How can a binder grip a surface that mixes tyrosine rings and aliphatic side chains with polar and charged loop residues? It has to cover the greasy parts without stranding polar groups away from water. That is the problem posed by this site on the IL-18 binding protein of Cervidpoxvirus.

Target sequence: MIKGILIFSIIYFTAVYGKNDCVKKRDLVIHVPTKQTEETILECRGTTYFKQYGYVYWIIGDNMLVNQADKNHYSENLQIPTKKTDCYNLPEAYLTLKNITEEMKHTKISCVLVDLKTPLKETIILQNIWDCFNTSSYSLP

Starting nanobody (VHH): QVQLQESGGGLVQPGGSLRLSCAASGTDSRLQVSGWYRQAPGKERELVASIIGADRLLYAESVEGRFTISRDNVKNTLYLQMNSLKPEDTAMYYCRDFITLSWGQGTQVTVSS

In silico complex, binder last:
């Protein structure tokens, strides 16, 4: 009788604890193409250990959602359903930039990961990134 | 610079309903990306429902089919309709604006068995 209870408890314990070997990882990365093109696509990739919860979205400037932005310049596509691995949910969002102006290159662009914890936020400015890839011939004094 | 005020919490019997409201004021937020969290005693705060723009809704599995999130753009107010309430839904409920990352003060929901 006690052996049967002990065996059942061991099986139950193994089933509950053996499924949670994943590291609790949350991450957020923006990928910017090295060259400006006619239609430039930014990728935002989130990682969250909350398998069933999480999404990413873009902000233009301080507080503007893409659907509030000029559709001639900005559009957003989300990967739905989100990609999942054994350990993680990997939400992705794509920001398409068209007819890029000088003002747009100096405007903050942010991506936010929302899951069951404090959101993560990453911010870029295109001009800063493209200056690193541009081998312009300008000389400094 | 957004202020969020929740209301509509209270004591309710199991199987009952409540509607929570979150009114936003200030210069920047219209709750276009926002959601509801809850925190039960001794637990971490967890997302219950969220809304992105006009029509993208996300629900925690434990509330799907029972809770409905919505937004009134004219009143700048986020709602959570909670039906078929269970004792497990007892928690402090918080509104959050995901653009400014601001929190509300919370409203208590108690489902007594």
């Amino acid at each position: 009788m006690i052996k049967g209870i002990l065996i059942f408890s061991i099986i139950y314990f193994t089933a509950v604890y053996g499924k949670n070997d994943c590291v609790k990882k949350r991450d957020l990365v923006i990928h910017v193409p090295t060259k400006q093109t006619e239609e430039t696509i930014l990728e935002c990739r989130g990682t969250t250990y909350f398998k069933q919860y999480g999404y990413v979205y873009w902000i233009i400037g301080d507080n503007m959602l893409v659907n509030q932005a000029d559709k001639n310049h900005y559009s957003e596509n989300l990967q739905i359903p989100t990609k999942k691995t054994d350990c993680y949910n990997l939400p992705e969002a794509y920001l398409t930039l068209k007819n890029i102006t000088e003002e747009m290159k100096h405007t903050k662009i942010s991506c936010v990961l929302v899951d069951l914890k404090t959101p993560l936020k990453e911010t870029i400015i295109l001009q800063n990134i493209w200056d690193c890839f541009n081998t312009s011939s300008y000389s400094l004094p | 610079q957004v202020q969020l005020q929740e209301s509509g919490g209270g004591l309710v019997q199991p199987g009952g309903s409540l509607r929570l409201s979150c009114a936003a004021s200030g210069t920047d937020s219209r709750l276009q990306v926002s959601g509801w969290y809850r925190q039960a005693p001794g637990k971490e705060r967890e997302l219950v429902a969220s809304i992105i723009g006009a029509d993208r809704l996300l629900y925690a599995e434990s509330v799907e089919g029972r809770f409905t999130i919505s937004r009134d753009n004219v009143k700048n107010t986020l709602y959570l309709q909670m039906n078929s309430l269970k004792p497990e839904d007892t928690a402090m409920y918080y509104c959050r604006d995901f653009i400014t990352l601001s929190w509300g003060q919370g409203t208590q929901v108690t489902v007594s068995s």

Every structure and binding outcome here is computed, and none is measured. Numbering runs sequentially along each chain and follows no antibody scheme. Each step mutates the baseline, meaning the best design so far, and is compared with it.

Q: The binder's CDR3 residue Phe98 rests against target Val114 and makes a backbone hydrogen bond to target Tyr57. What does p.Phe98Asp do to affinity?

A: Nothing meaningful; predicted affinity holds steady, and the baseline stays. Asp98 still touches Val114 and hydrogen-bonds to target Tyr55 instead of Tyr57, which may offset the loss of the ring.

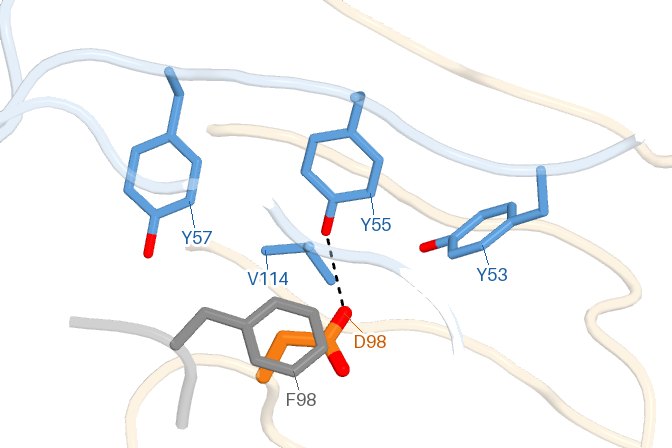
The p.Phe98Asp site, with the old side chain gray, the new one orange, and target Tyr53, Tyr55, Tyr57 and Val114 blue. Only one of the repeated predictions is pictured each time, with dashes for its possible hydrogen bonds; the text counts only contacts that most of the models share.

Q: Gln32 in CDR1 only grazes target Leu65 and Gln68. Is p.Gln32Asp worth pursuing?

A: Not for binding, which is predicted to be unchanged. Asp32 meets Leu65 and hydrogen-bonds to Gln68, while binder Asp28 gains a hydrogen bond to target Asn63. These bonds may merely replace bonds to water. Gln32 stays.

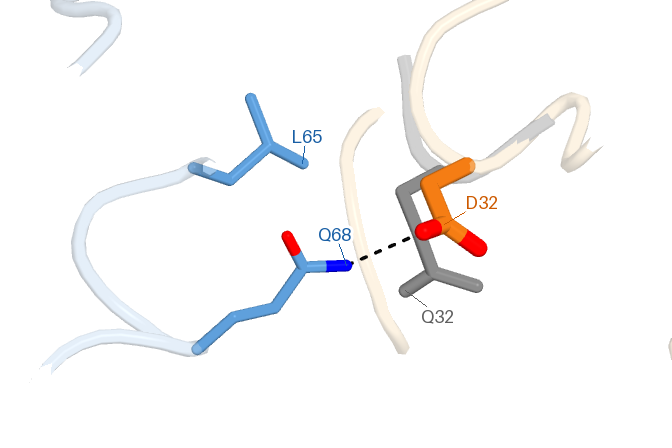
The p.Gln32Asp site beside target Leu65 and Gln68.

Q: Leu58 in CDR2 lies against target Tyr55, and binder Phe98 contacts target Tyr57 and Val114. Is p.Leu58Met/p.Phe98Leu harmful or helpful to the complex?

A: Helpful, by prediction, and both mutations enter the baseline. Met58 reaches across target Tyr53, Gly54 and Tyr55, while Leu98 preserves the contacts of Phe98. Flexible methionine may follow the surface more closely, but neither mutation is tested alone, so the credit cannot be assigned.

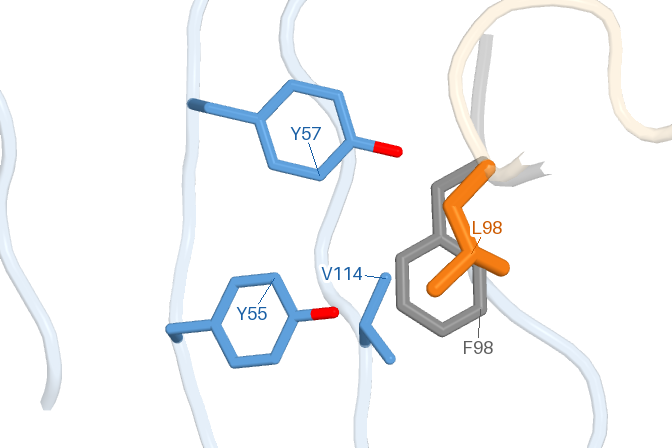
The p.Phe98Leu site with target Tyr55, Tyr57 and Val114.

Q: Arg56 in CDR2 leans on target Leu78. Should I expect p.Arg56Tyr to boost binding?

A: No, expect a decline, so Arg56 remains. Tyr56 cannot be placed reliably, leaving its contacts unknown. Perhaps a rigid ring fits less readily here than a flexible, positively charged chain.

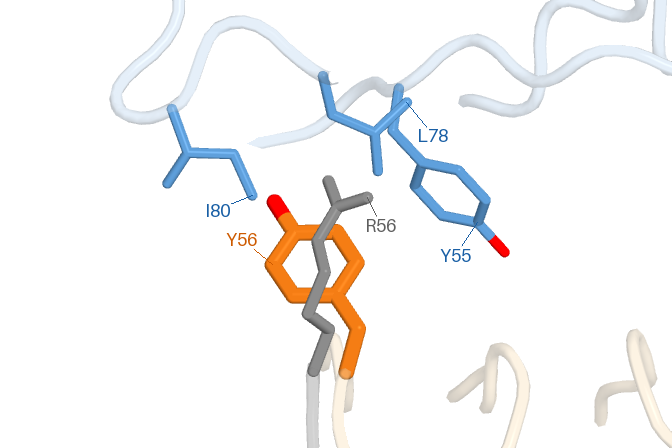
The p.Arg56Tyr site with target Tyr55, Leu78 and Ile80.

Q: In this baseline, CDR1 residue Asp28 hydrogen-bonds to target Asn63. What does p.Asp28Ser do to affinity?

A: Computed affinity hardly moves, and Asp28 stays. Ser28 only brushes Asn63. Binder Leu47 gains a backbone-to-backbone hydrogen bond with target Leu116, while binder Ala60 and Glu61 lose their contacts with target Tyr53. The gains and losses may cancel.

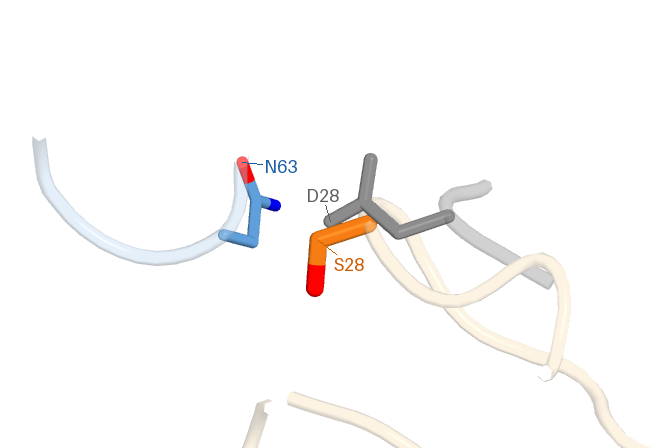
The p.Asp28Ser site beside target Asn63.

Q: Binder Met58 spans target Tyr53, Gly54 and Tyr55. Is the p.Met58Tyr variant worth pursuing?

A: No, it is predicted to bind worse and is set aside. Its modelled position is uncertain, but a broad, stiff ring may be awkward where leucine and methionine both fit.

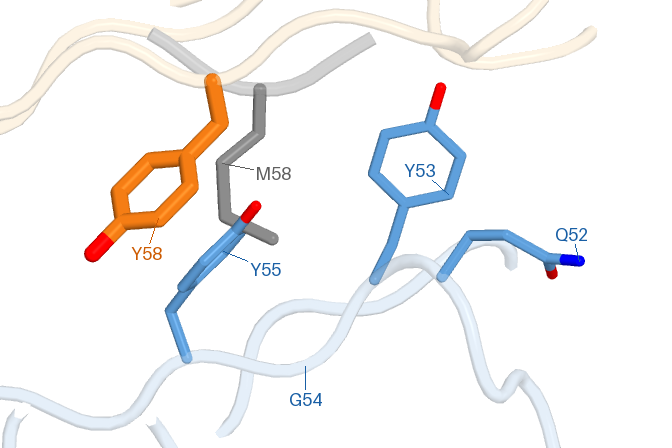
The p.Met58Tyr site with target Gln52, Tyr53, Gly54 and Tyr55.

Q: Ile99 in CDR3 sits against target Asn63 and Leu65. Is p.Ile99Arg harmful or helpful?

A: Harmful, according to the prediction, so the baseline stands. No trustworthy arrangement emerges for Arg99. A long, charged side chain is plausibly hard to accommodate beside Leu65.

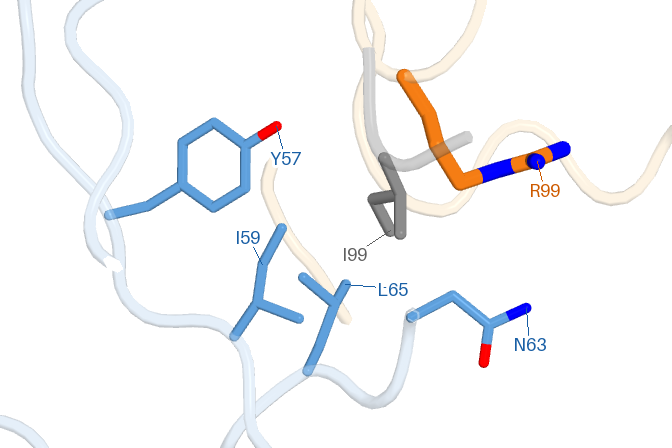
The p.Ile99Arg site with target Tyr57, Ile59, Asn63 and Leu65.

Q: With binder Ile99 still against target Asn63 and Leu65, should I expect a boost from p.Ile99Leu?

A: No, expect weaker binding; Ile99 is retained. Leu99 keeps both neighbours and adds target Ile59, so the contacts do not explain the decline. Its different branching may make the fit less comfortable.

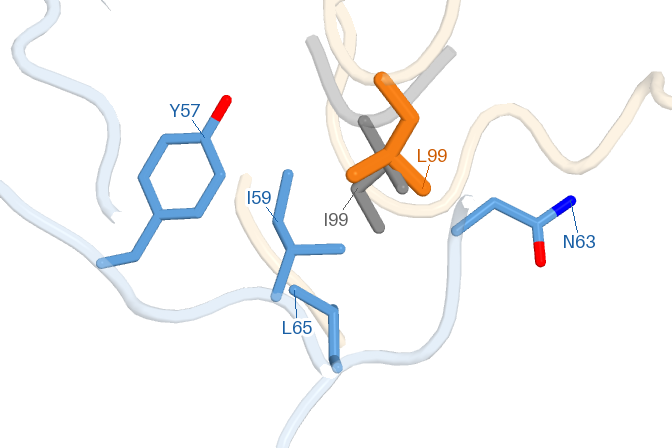
The p.Ile99Leu site with target Tyr57, Ile59, Asn63 and Leu65.

Q: Gly53 in CDR2 has no consistent contact with the target. What does p.Gly53Pro do to affinity?

A: It raises predicted affinity greatly and joins the baseline. Pro53 nestles against target Tyr55 and Tyr57. Elsewhere, binder Gln32 gains a hydrogen bond to target Gln68, while binder Ser50 and Ala60 stop packing against target Tyr55 and Tyr53, respectively. Proline probably offers the tyrosines a compact nonpolar surface, and may also stiffen the loop so that less freedom is lost on binding.

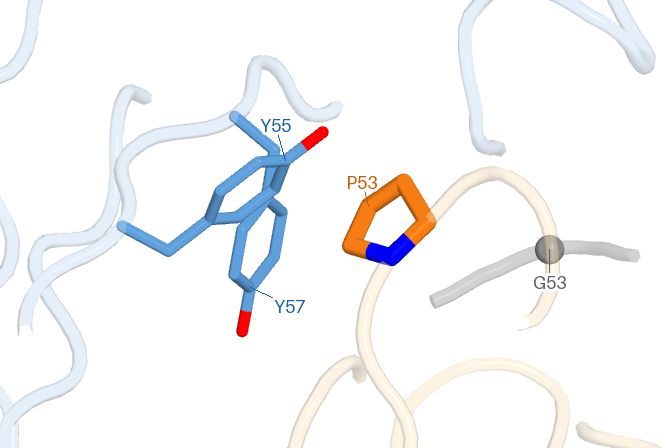
The p.Gly53Pro site beside target Tyr55 and Tyr57.

Q: Leu101 in CDR3 touches target Pro119. Is p.Leu101Lys worth pursuing?

A: No, modelled binding is far worse, and Leu101 stays. Lys101 has no dependable placement. The likely problem is a charge on a nonpolar patch, possibly compounded by repulsion from target Lys121.

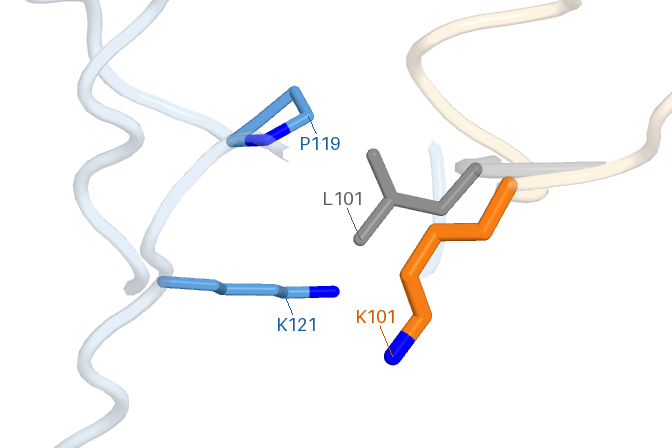
The p.Leu101Lys site beside target Pro119 and Lys121.

Q: Binder Pro53 meets target Tyr55 and Tyr57, and binder Ile99 meets target Asn63 and Leu65. Is p.Pro53Gly/p.Ile99Tyr harmful or helpful?

A: Very harmful in the prediction, and neither mutation is kept. Neither new residue can be located with confidence. Undoing the proline could account for much of the loss, so the effect of Tyr99 itself is unknown.

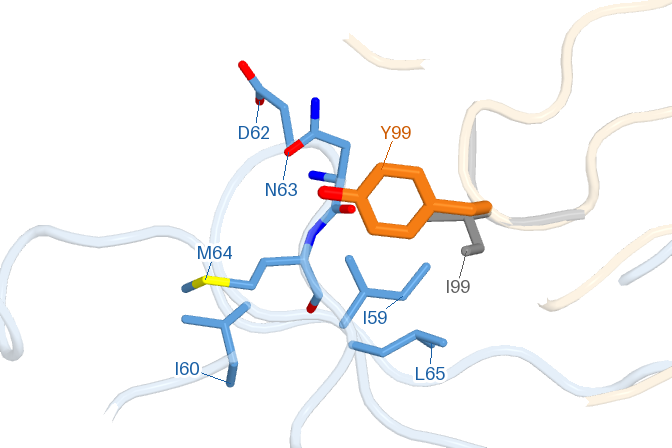
The p.Ile99Tyr site, laid onto the earlier design's pose, with target residues including Ile59, Asp62, Asn63 and Leu65.

Q: Binder Arg56 now rests on target Ile80. Should I expect p.Arg56Lys to boost binding?

A: No, expect no real change, and Arg56 remains. Lys56 also rests on Ile80, suggesting that either flexible, positive side chain can serve where tyrosine fares worse.

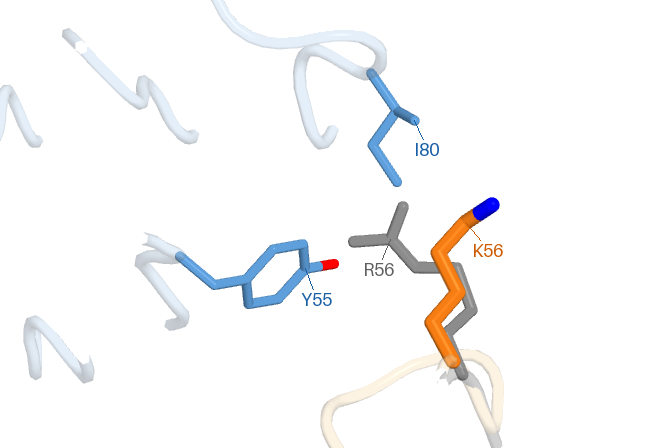
The p.Arg56Lys site beside target Tyr55 and Ile80.

Q: Binder Ile99 contacts target Asn63 and Leu65. What does p.Ile99Ala do to affinity?

A: Predicted affinity stays about level, and the baseline is unchanged. Ala99 only skims target Ile59, Asp62, Asn63 and Leu65. Binder Thr100 picks up contact with Asn63, while binder Pro53 loses target Tyr55. Position 99 seems to tolerate trimming better than lengthening or altered branching.

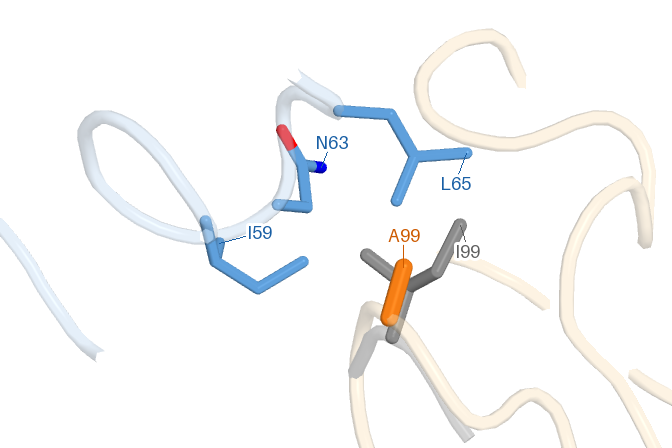
The p.Ile99Ala site with target Ile59, Asn63 and Leu65.

Q: Binder Leu98 touches target Val114 and makes a backbone hydrogen bond to target Tyr57. Is p.Leu98Met worth pursuing?

A: No, it is expected to bind worse, so Leu98 stays. Met98 makes the same contacts, which leaves the decline unexplained. The earlier tie between phenylalanine and aspartate also argues against a simple rule of size or greasiness.

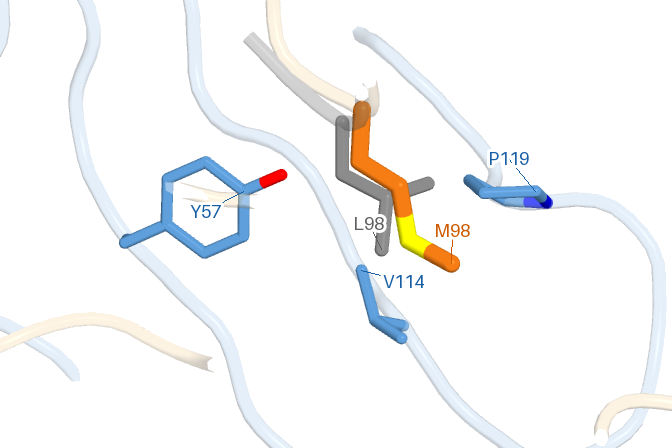
The p.Leu98Met site with target Tyr57, Val114 and Pro119.

Q: Binder Asp28 has no stable target contact in the present baseline. Is p.Asp28Gln harmful or helpful?

A: Neither; it is computed to be roughly neutral and is not adopted. Gln28 touches target Asn63 and hydrogen-bonds to it, but water may satisfy these two amides just as well.

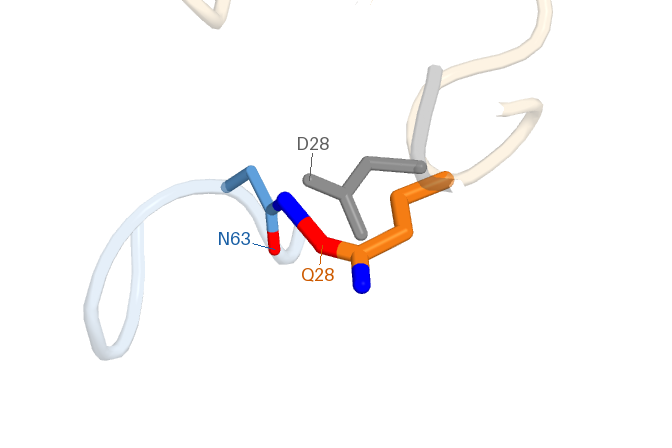
The p.Asp28Gln site beside target Asn63.

Q: Binder Leu101 lies against target Pro119. Should I expect p.Leu101Phe to boost binding?

A: Yes, a boost is predicted, and Phe101 enters the baseline. It keeps Pro119 and reaches target Val112 and Lys121. The ring probably covers more nonpolar surface, perhaps including the hydrocarbon stem of Lys121, which fits the poor showing of a charge at position 101.

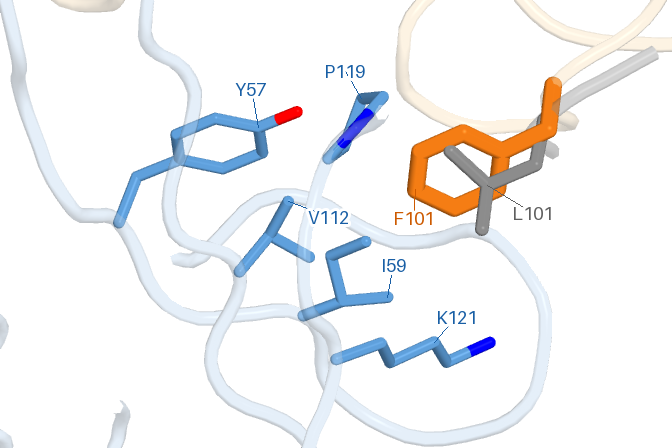
The p.Leu101Phe site with target Tyr57, Ile59, Val112, Pro119 and Lys121.

Q: Ile52 in CDR2 presses on target Tyr55. What does p.Ile52Leu do to affinity?

A: It raises modelled affinity and is carried forward. Leu52 touches both Tyr55 and target Val114. Binder Arg56 shifts from target Ile80 to Tyr55, while binder Ser50 loses its hydrogen bond to that tyrosine and binder Met58 loses contact with it. Moving the branch outward may let leucine bridge the two target side chains, outweighing those losses.

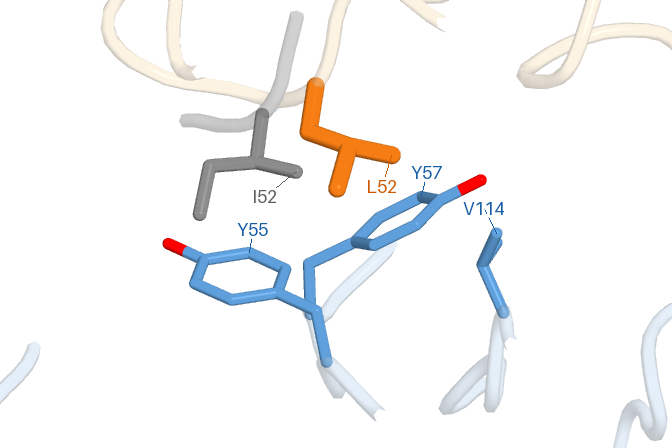
The p.Ile52Leu site with target Tyr55, Tyr57 and Val114.

Q: Binder Asp28 now makes only glancing contact with target Asn63. Is p.Asp28Val worth pursuing?

A: Not for binding; the prediction is about the same, and Asp28 stays. Val28 settles against Asn63, but as with serine and glutamine, the choice appears to matter little.

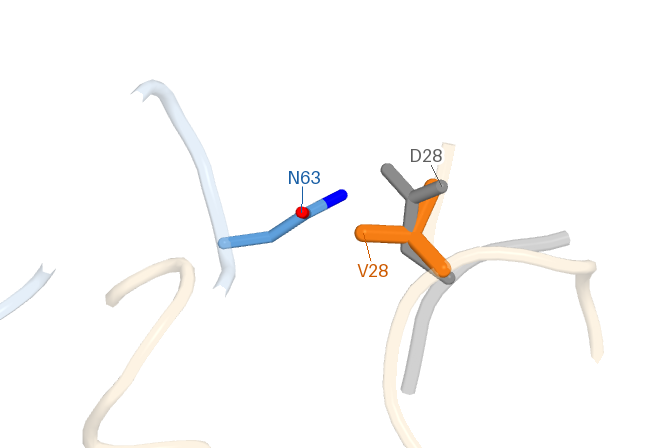
The p.Asp28Val site beside target Asn63.

Q: Which design comes out best overall?

A: The one carrying p.Ile52Leu/p.Gly53Pro/p.Leu58Met/p.Phe98Leu/p.Leu101Phe. It is predicted to bind far better than the starting nanobody, and its interface is modelled with confidence.

Final sequence: QVQLQESGGGLVQPGGSLRLSCAASGTDSRLQVSGWYRQAPGKERELVASILPADRLMYAESVEGRFTISRDNVKNTLYLQMNSLKPEDTAMYYCRDLITFSWGQGTQVTVSS

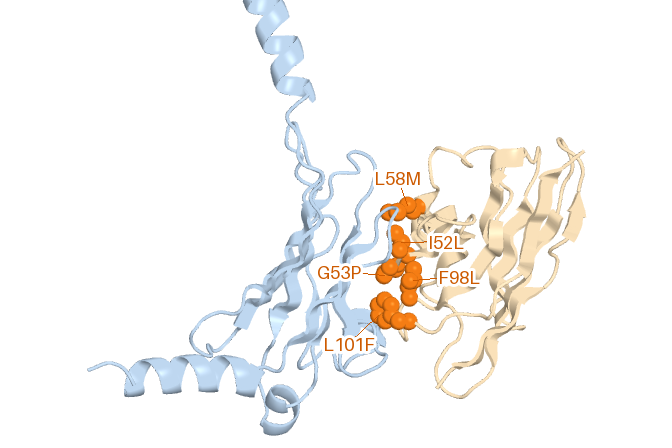
The whole final complex, with the target pale blue, the binder pale orange and the side chains that differ from the start as orange spheres.

Q: What does this target want from a binder?

A: The predictions favor well-shaped nonpolar side chains on two patches. Target Tyr55, Tyr57 and Val114 suit leucine at binder position 52 and especially proline at 53. Target Val112, Pro119 and Lys121 suit phenylalanine at 101. Binder Met58 and Leu98 are favored as a pair, the first ending against target Tyr53 and the second making a backbone hydrogen bond to target Tyr57.

Around them, binder Val33 covers target Tyr57 and Leu65, binder Leu47 holds target Leu116, and binder Glu44 forms a salt bridge with target Lys117. Binder Tyr59 and Glu61 make backbone hydrogen bonds to target Tyr53. No step mutates these supporting positions.

On the binder, the predictions favor arginine or lysine at 56 and isoleucine or alanine at 99. They argue against tyrosine at 56 or 58, methionine at 98, arginine or leucine at 99, a return to glycine at 53, and lysine at 101. The substitutions tried at 28 and 32 bring no predicted gain, even when they add hydrogen bonds.